User: A phenylalanine on a helix of the Lj965 prophage protein stands out in the site this nanobody faces, among loop and strand residues.
The target is: MLTQTEADALIAMRKHFRSSHNISLLPGVDETYELIGTDHREGFFLDLWRGTIRLSKYKLQTRGRMIIVLVRLDINGAPHTNPDGQKLDGTHIHIYREGFEDKWAFPVDPAVFRNIDNVGTTFEDFCLFCHIEEIPPYQEVLL
The starting nanobody is: QVQLVESGGGLVQPGRSLRLSCAASGYNISGTLMAWYRQAPGKQRELVASIYNDDRIHYADSVKGRFTISRDNGKNTVYLQMNSLKPEDTAVYYCNVPNGLYWGQGTQVTVSS

A model of the two together, with the target as the first chain:
Amino acid sequence: MLTQTEADALIAMRKHFRSSHNISLLPGVDETYELIGTDHREGFFLDLWRGTIRLSKYKLQTRGRMIIVLVRLDINGAPHTNPDGQKLDGTHIHIYREGFEDKWAFPVDPAVFRNIDNVGTTFEDFCLFCHIEEIPPYQEVLL
Amino acid sequence: QVQLVESGGGLVQPGRSLRLSCAASGYNISGTLMAWYRQAPGKQRELVASIYNDDRIHYADSVKGRFTISRDNGKNTVYLQMNSLKPEDTAVYYCNVPNGLYWGQGTQVTVSS
């Protein structure tokens, strides 16, 4: 359980990959990558999932403190209903809220996510949003 | 506690300009997404403009070329310069931060002859 001040600080903290191994964004990916905060005290995880049937369906997620979802981007997933009853379609972004965990979601903003039809571009934009720097090479194409 | 305080709204004639400000406290706006939304009577709240770092800005089609979003990280403040105002710009304007739970109280903009 995080206070909102703690959660906001963890989201804003600059993060690097612990390993420089290539990142997979291929259809069917279900991978977790370890991150380290630049303070060398906080550990994070980057979770990547991409559908096999609907290739435009994918999920990108940053966790802190081992298990706490800080930010989750859902693209072409299931619709979501916020705690106040607001309905969002299958494309939305969850951001940690004290007392609500990852249950609050918001529309995906085009200033942050330039082209959600391209998983590579969206991955880069998600990393920027979560302050994940020095991204290793990644593969998104079977073509 | 995060607080967002909008100011600068008012009643103006068509073709005139207004500058809205959103002062944030308890939250550092540097390097984050900040947005202006508006809600006209009988309509859903809609995104007007957003700024993510000074390089990435989005405008609704209805305001492109007339409105300019900017921020001053030193003052922890976001601005919306609204030029060539039209009656259809009449709405309550809200400042917003990424988690959507941090909204200002809104500032009324009324464009009427």
């Amino acid at each position: 359980m995080l206070t909102q001040t703690e959660a906001d600080a963890l989201i804003a903290m600059r993060k690097h990959f612990r390993s420089s191994h290539n990142i997979s964004l291929l259809p069917g990916v279900d991978e977790t990558y370890e991150l380290i905060g630049t303070d060398h005290r906080e550990g994070f995880f980057l979770d990547l999932w991409r559908g096999t049937i609907r290739l435009s369906k994918y999920k990108l997620q940053t966790r802190g403190r081992m298990i706490i979802v800080l930010v989750r981007l859902d693209i072409n997933g299931a619709p979501h209903t916020n705690p106040d009853g607001q309905k969002l379609d299958g494309t939305h972004i969850h951001i940690y809220r004290e007392g609500f965990e990852d249950k609050w979601a918001f529309p995906v903003d085009p200033a942050v996510f330039r082209n959600i039809d391209n998983v590579g571009t969206t991955f880069e934009d998600f990393c920027l949003f979560c302050h994940i720097e020095e991204i290793p090479p990644y593969q998104e194409v079977l073509l | 506690q995060v607080q967002l305080v909008e100011s600068g709204g008012g009643l103006v004639q068509p073709g005139r300009s207004l500058r809205l400000s959103c002062a944030a406290s308890g939250y550092n706006i540097s390097g984050t997404l900040m947005a202006w939304y508006r809600q006209a009577p009988g309509k859903q709240r809609e995104l007007v403009a957003s700024i993510y770092n000074d390089d990435r800005i989005h405008y609704a089609d209805s305001v492109k070329g007339r409105f300019t979003i900017s921020r001053d990280n030193g003052k922890n403040t976001v601005y919306l310069q609204m030029n060539s105002l039209k009656p259809e710009d009449t709405a309550v304007y809200y400042c917003n931060v990424p988690n959507g739970l941090y909204w200002g109280q809104g500032t009324q903009v009324t464009v009427s002859s």
How do they meet?

Reply: That residue, target F129, touches the binder's CDR2. CDR1 and CDR2 meet the target loop around D109 to V112, while CDR3 reaches target I95 and F106. All structures and binding changes here are computed, not measured. Numbering is sequential along each chain, and the template means the best design so far.

User: Binder L33 rests on target D109 and V112, G100 grazes target F106, and L101 meets target W104. Is the L33F, G100K, L101Q variant a stronger binder than the start?

Reply: No, it is predicted to be far weaker. No reliable bound arrangement emerges, so the contacts cannot show which replacement is responsible.

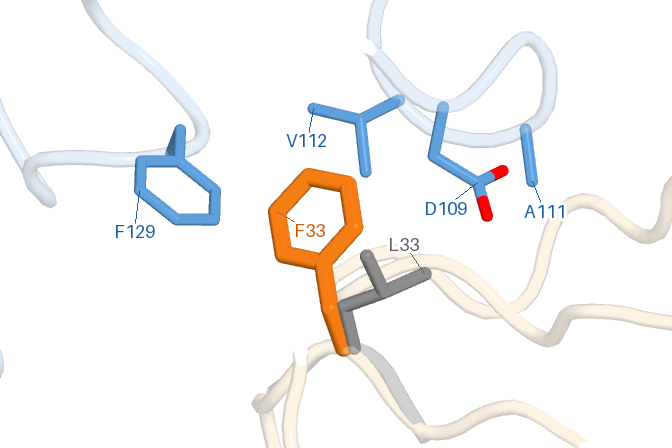
L33F is overlaid on the earlier pose near target D109 and V112, with the old side chain gray, the new orange and target residues blue. The close-ups each come from a single predicted structure, whose polar contacts are dashed; only those that persist from model to model count as bonds in the text.

User: In CDR2, I57 only brushes target A111. Could I57P boost affinity?

Reply: No, it is expected to reduce binding sharply, and the binder finds no clear placement. Proline restricts the backbone and removes an amide hydrogen, which may distort CDR2.

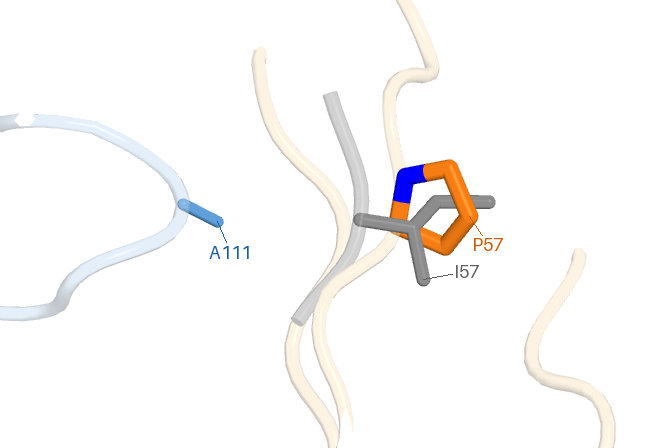
I57P is overlaid on the earlier pose beside target A111.

User: Binder Y52 lies against target A111, V112, L128 and F129, hydrogen bonding to the backbone of the last two. Does the Y52L variant hold on more tightly?

Reply: Seemingly not; its predicted grip loosens greatly, with no dependable complex. Leucine probably cannot span this nonpolar patch as a flat aromatic ring does.

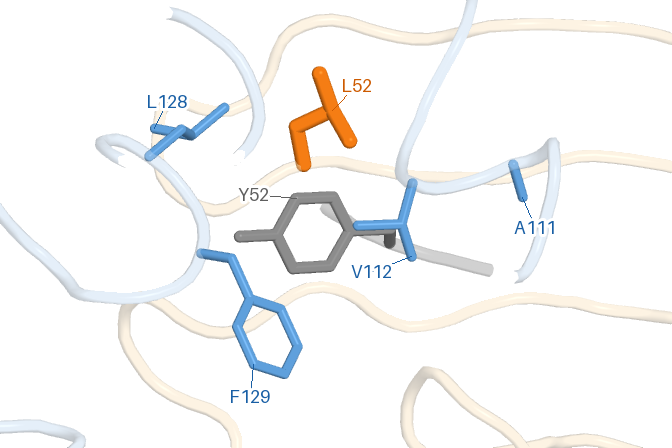
Y52L appears with target A111, V112, L128 and F129.

User: Back at binder I57, with its light touch on target A111, is the I57F variant a stronger binder?

Reply: Yes, it is predicted to be stronger and becomes the template. F57 still only skims target A111, so the contacts do not explain the gain.

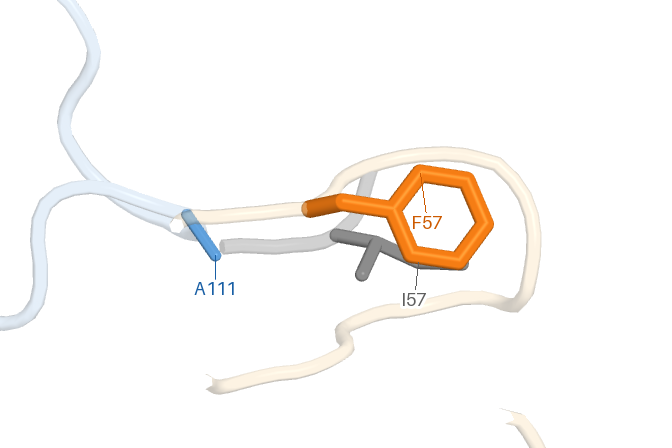
I57F appears beside target A111.

User: R56 in CDR2 forms a salt bridge with target D125, hydrogen bonds to the target's V112 backbone, and touches its A111 and similarly charged R114. Could R56Y boost binding?

Reply: No, predicted binding falls steeply, and the binder's position becomes uncertain. Tyrosine removes the charge near target R114, but losing the salt bridge and arginine's reach likely costs more.

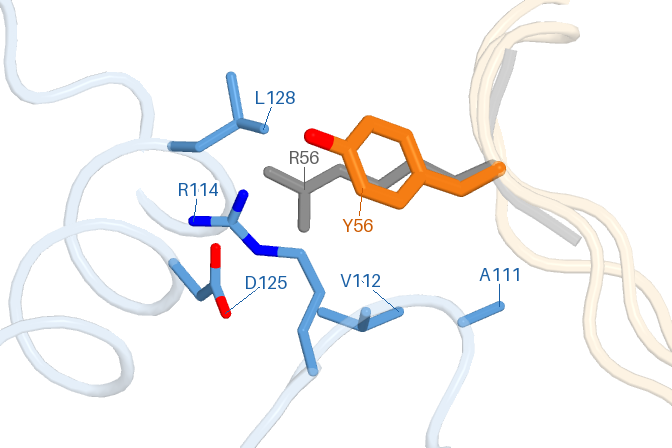
R56Y is overlaid on the earlier pose near target V112, R114 and D125.

User: In the template's CDR2, Y52 covers target A111, V112, L128 and F129, and H58 meets target P110 and A111. Does the Y52F, H58N variant hold on more tightly?

Reply: Seemingly yes; modelled binding improves, and both replacements join the template. Each keeps those contacts, and binder Y102 gains a hydrogen bond to target D8. The hydroxyl at 52 appears dispensable, though neither replacement can be credited alone.

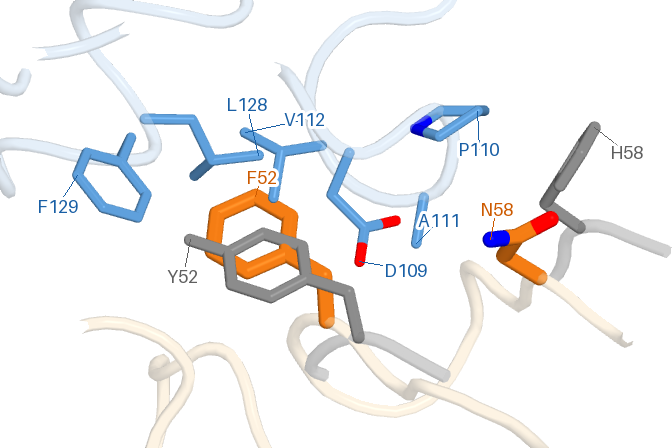
Y52F and H58N appear with target P110, A111, V112, L128 and F129.

User: Binder L33 contacts target D109 and V112, and F57 grazes target A111. N99 in CDR3 meets target I95 and F106, with a backbone hydrogen bond to target R97. Is the L33I, F57I, N99F variant stronger than the template?

Reply: No, it is computed to be far weaker. F99 keeps those contacts and adds target I93, D109, V112 and F129, but the binder shifts. I33 and S50 lose target D109, F52 loses target F129, and R56 stops resting on target A111. These losses plausibly outweigh the new packing.

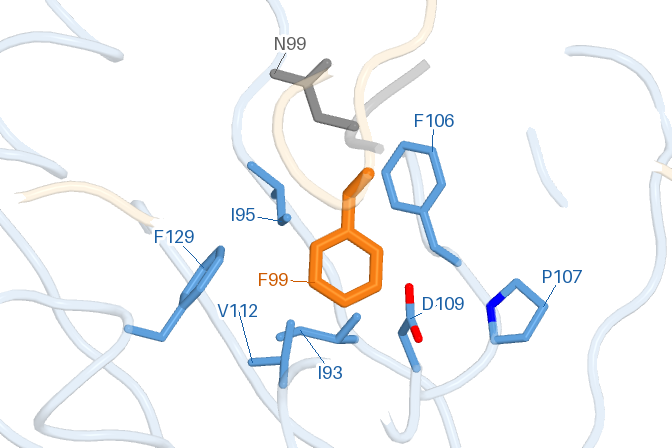
N99F appears among target I93, I95, F106, V112 and F129.

User: Binder L33 sits on target D109 and V112, R56 pairs with target D125, and Y102 hydrogen bonds to target D8. Could L33N, R56W and Y102R boost affinity?

Reply: No, they are expected to reduce it greatly, leaving no trustworthy arrangement. Nonpolar packing, a salt bridge and a hydrogen bond are all put at risk, so any of the replacements could contribute.

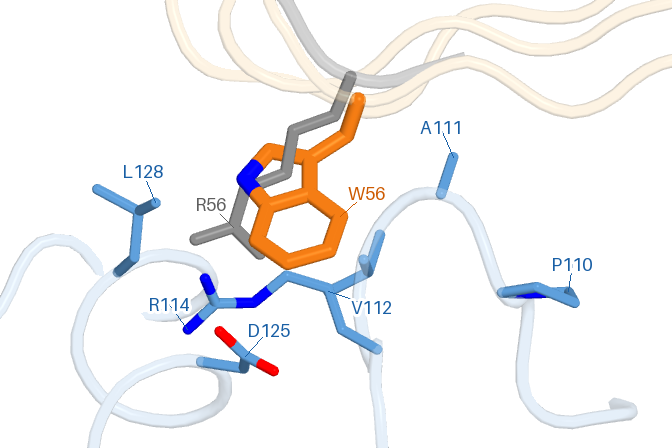
R56W is overlaid on the earlier pose near target V112, R114 and D125.

User: Binder L33 leans on target D109 and V112, while D54 in CDR2 has no lasting contact. Does the L33I, D54P variant hold on more tightly?

Reply: Seemingly not; its modelled grip loosens. I33 keeps the same partners and P54 gains none, so the contacts offer no explanation. Isoleucine branches closer to the backbone and may fit less well, but proline could also matter.

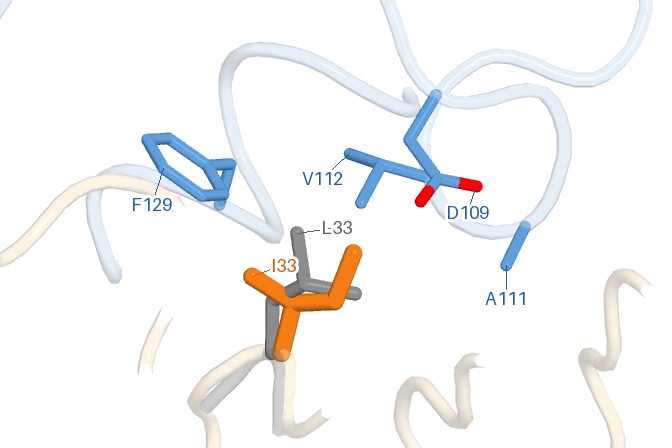
L33I appears with target D109, A111, V112 and F129.

User: Binder G31 brushes target H131, F52 covers the patch around target V112 and F129, and G100 skims target R97 and F106. Is the G31M, F52G, G100T variant a stronger binder?

Reply: No, it is predicted to be much weaker, with no settled placement. Losing the ring at 52 is a likely cause, given Y52L, although replacing either glycine could also strain a loop.

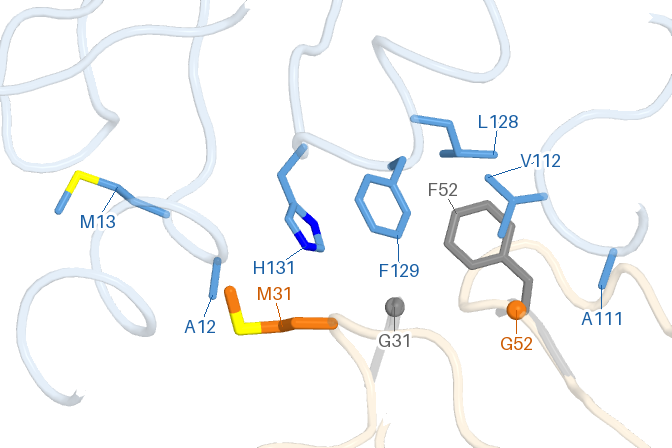
F52G and G31M are overlaid on the earlier pose near target V112, L128, F129 and H131.

User: Binder R56 bridges to target D125, P98 grazes target F106, and N99 contacts target I95, R97 and F106. Could R56N, P98K and N99A boost binding?

Reply: No, computed binding drops heavily, and no convincing complex forms. Short, neutral asparagine cannot reproduce the salt bridge, which may explain part of the loss; the CDR3 replacements are not tested separately.

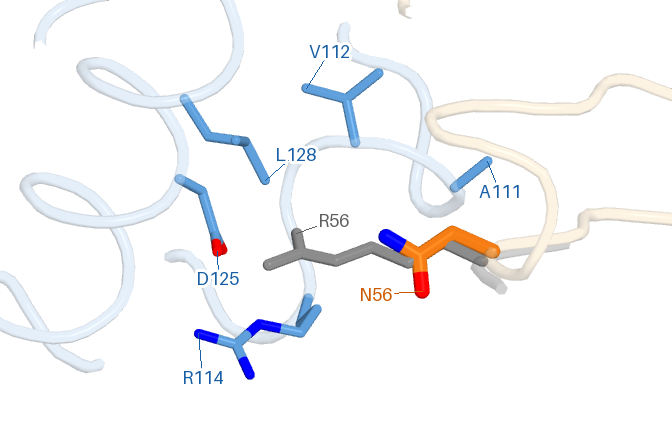
R56N appears with target V112, R114 and D125.

User: Binder D54 lacks a stable partner, F57 brushes target A111, and N99 meets target I95, R97 and F106. Does the D54P, F57I, N99F variant hold on more tightly?

Reply: Seemingly yes; its predicted grip tightens, and it becomes the template. P54 and I57 add no contacts. F99 gives up the bond to target R97 but nestles among target I93, I95, F106, V108, D109, V112, F113 and F129. Binder Y27 now touches target D8, G31 gains a backbone hydrogen bond to target H131, and R56 trades packing against target A111 for a bond to its backbone.

Filling this largely hydrophobic pocket probably helps, though N99F is not isolated. The earlier variant with F57I and N99F carries L33I instead of D54P, which suggests that keeping L33, adding P54, or both lets the ring pay off.

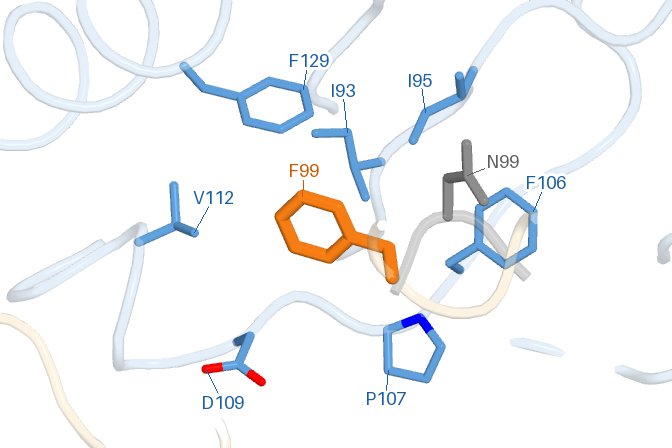
N99F appears among target I93, I95, F106, V112 and F129, with the old binder overlaid on the new pose.

User: Binder R56 now bonds to the backbone of target A111 and V112, lies against target R114 and pairs with target D125. Is the R56W variant stronger than this template?

Reply: No, it is predicted to be far weaker, without a credible bound position. As with tyrosine, aromatic bulk apparently cannot substitute for arginine's charge and hydrogen bond donors.

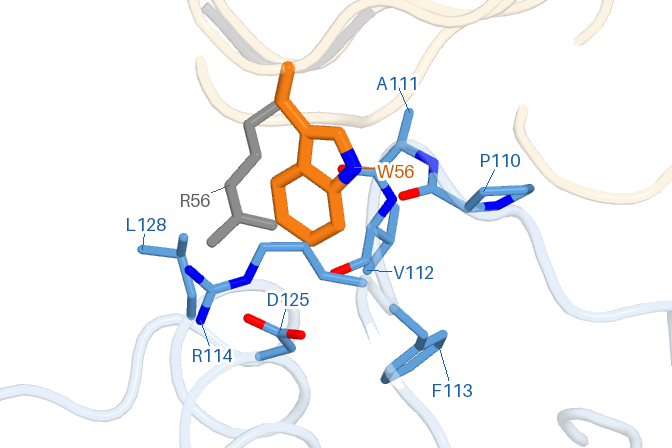
R56W is overlaid on the earlier pose near target A111, V112, R114 and D125.

User: Binder T32 skims target F129, N58 touches target P110, and F99 fills the pocket. Could T32V, N58Y and F99N boost affinity?

Reply: No, they are expected to reduce it sharply. V32 has no consistent contact, and Y58 adds target A111. N99 regains the backbone bond to target R97 but keeps only I95 of the pocket, while binder P98 loses target F129. Emptying the pocket is the likeliest cause, though the other replacements may contribute.

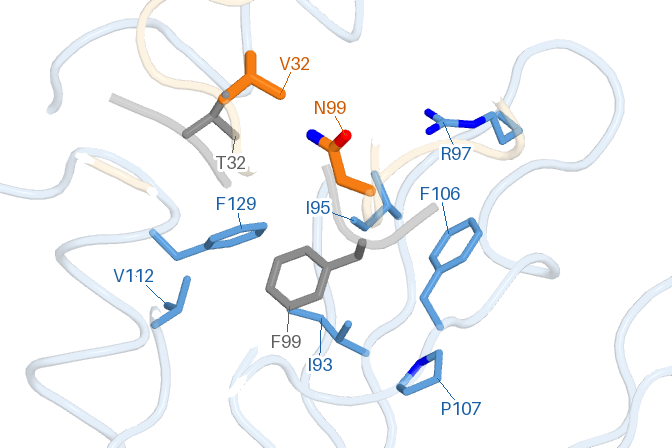
F99N and T32V appear with target I95, R97, F106 and F129.

User: Binder S50 hydrogen bonds to target D109, N58 rests on target P110, and F99 sits among target I95, F106 and F129. Does the S50T, N58D, F99Y variant hold on more tightly?

Reply: Seemingly not; its modelled grip loosens greatly, and its placement is unresolved. An extra methyl at 50, a negative charge near the target's D109 loop, or a hydroxyl in the pocket could each be responsible.

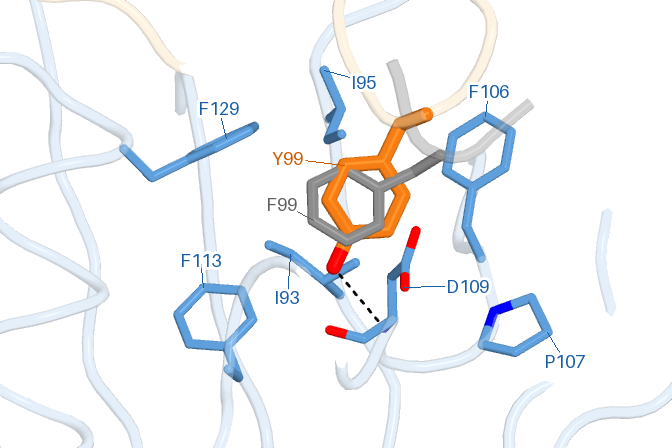
F99Y appears among target I93, I95, F106, F113 and F129.

User: In CDR3, P98 touches target F129, F99 occupies the pocket, and L101 lies against target I95, R97 and F106. Is the P98W, F99Y, L101Q variant a stronger binder?

Reply: No, it is predicted to be weaker. W98 adds target I11, and Y99 makes a backbone bond to target R97 but loses target V108, V112 and F113. Q101 leaves its patch for target Q4, and R56 loses its bond to target A111. The more polar side chains at 99 and 101 may suit this greasy surface less well.

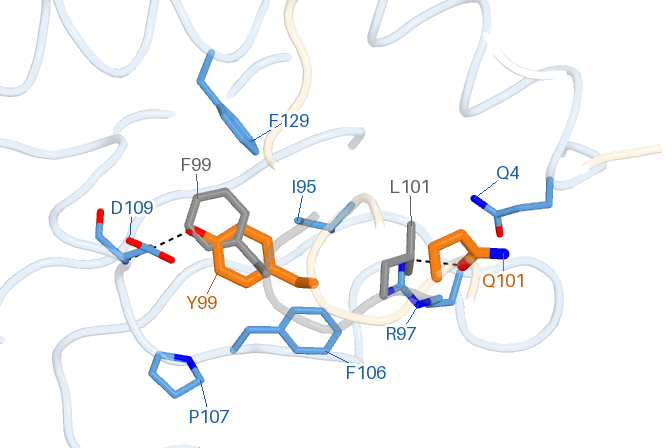
F99Y and L101Q appear with target Q4, I95, R97, F106 and F129.

User: Which design comes out best, and what does this target want?

Reply: The best carries Y52F, D54P, H58N and N99F, with isoleucine restored at 57. It is predicted to bind far better than the start, with a confidently modelled interface.
Its sequence is: QVQLVESGGGLVQPGRSLRLSCAASGYNISGTLMAWYRQAPGKQRELVASIFNPDRINYADSVKGRFTISRDNGKNTVYLQMNSLKPEDTAVYYCNVPFGLYWGQGTQVTVSS

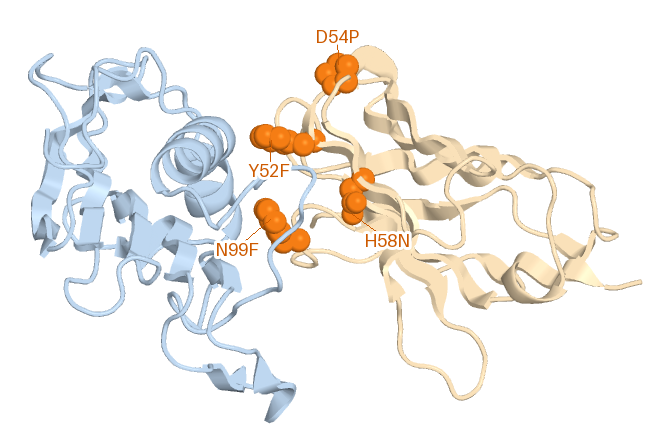
The whole complex shows the target in pale blue and the binder in pale orange, with side chains that differ from the start as orange spheres.

The predictions favor phenylalanine at binder position 99, in the pocket lined by target I95, F106, F113 and F129, and an aromatic ring at 52, across target A111, V112, L128 and F129. They favor arginine at 56, reaching target D125 and the loop backbone despite the nearby positive charge. In support, binder L33 and S50 hold the target loop at D109, L101 covers target I95 and F106, and Y102 hydrogen bonds to target D8.

They disfavor replacing binder R56, removing the ring at 52 and putting proline at 57. Replacing L33 or L101, or making 99 more polar, also looks unfavorable, though that evidence comes only from combined replacements.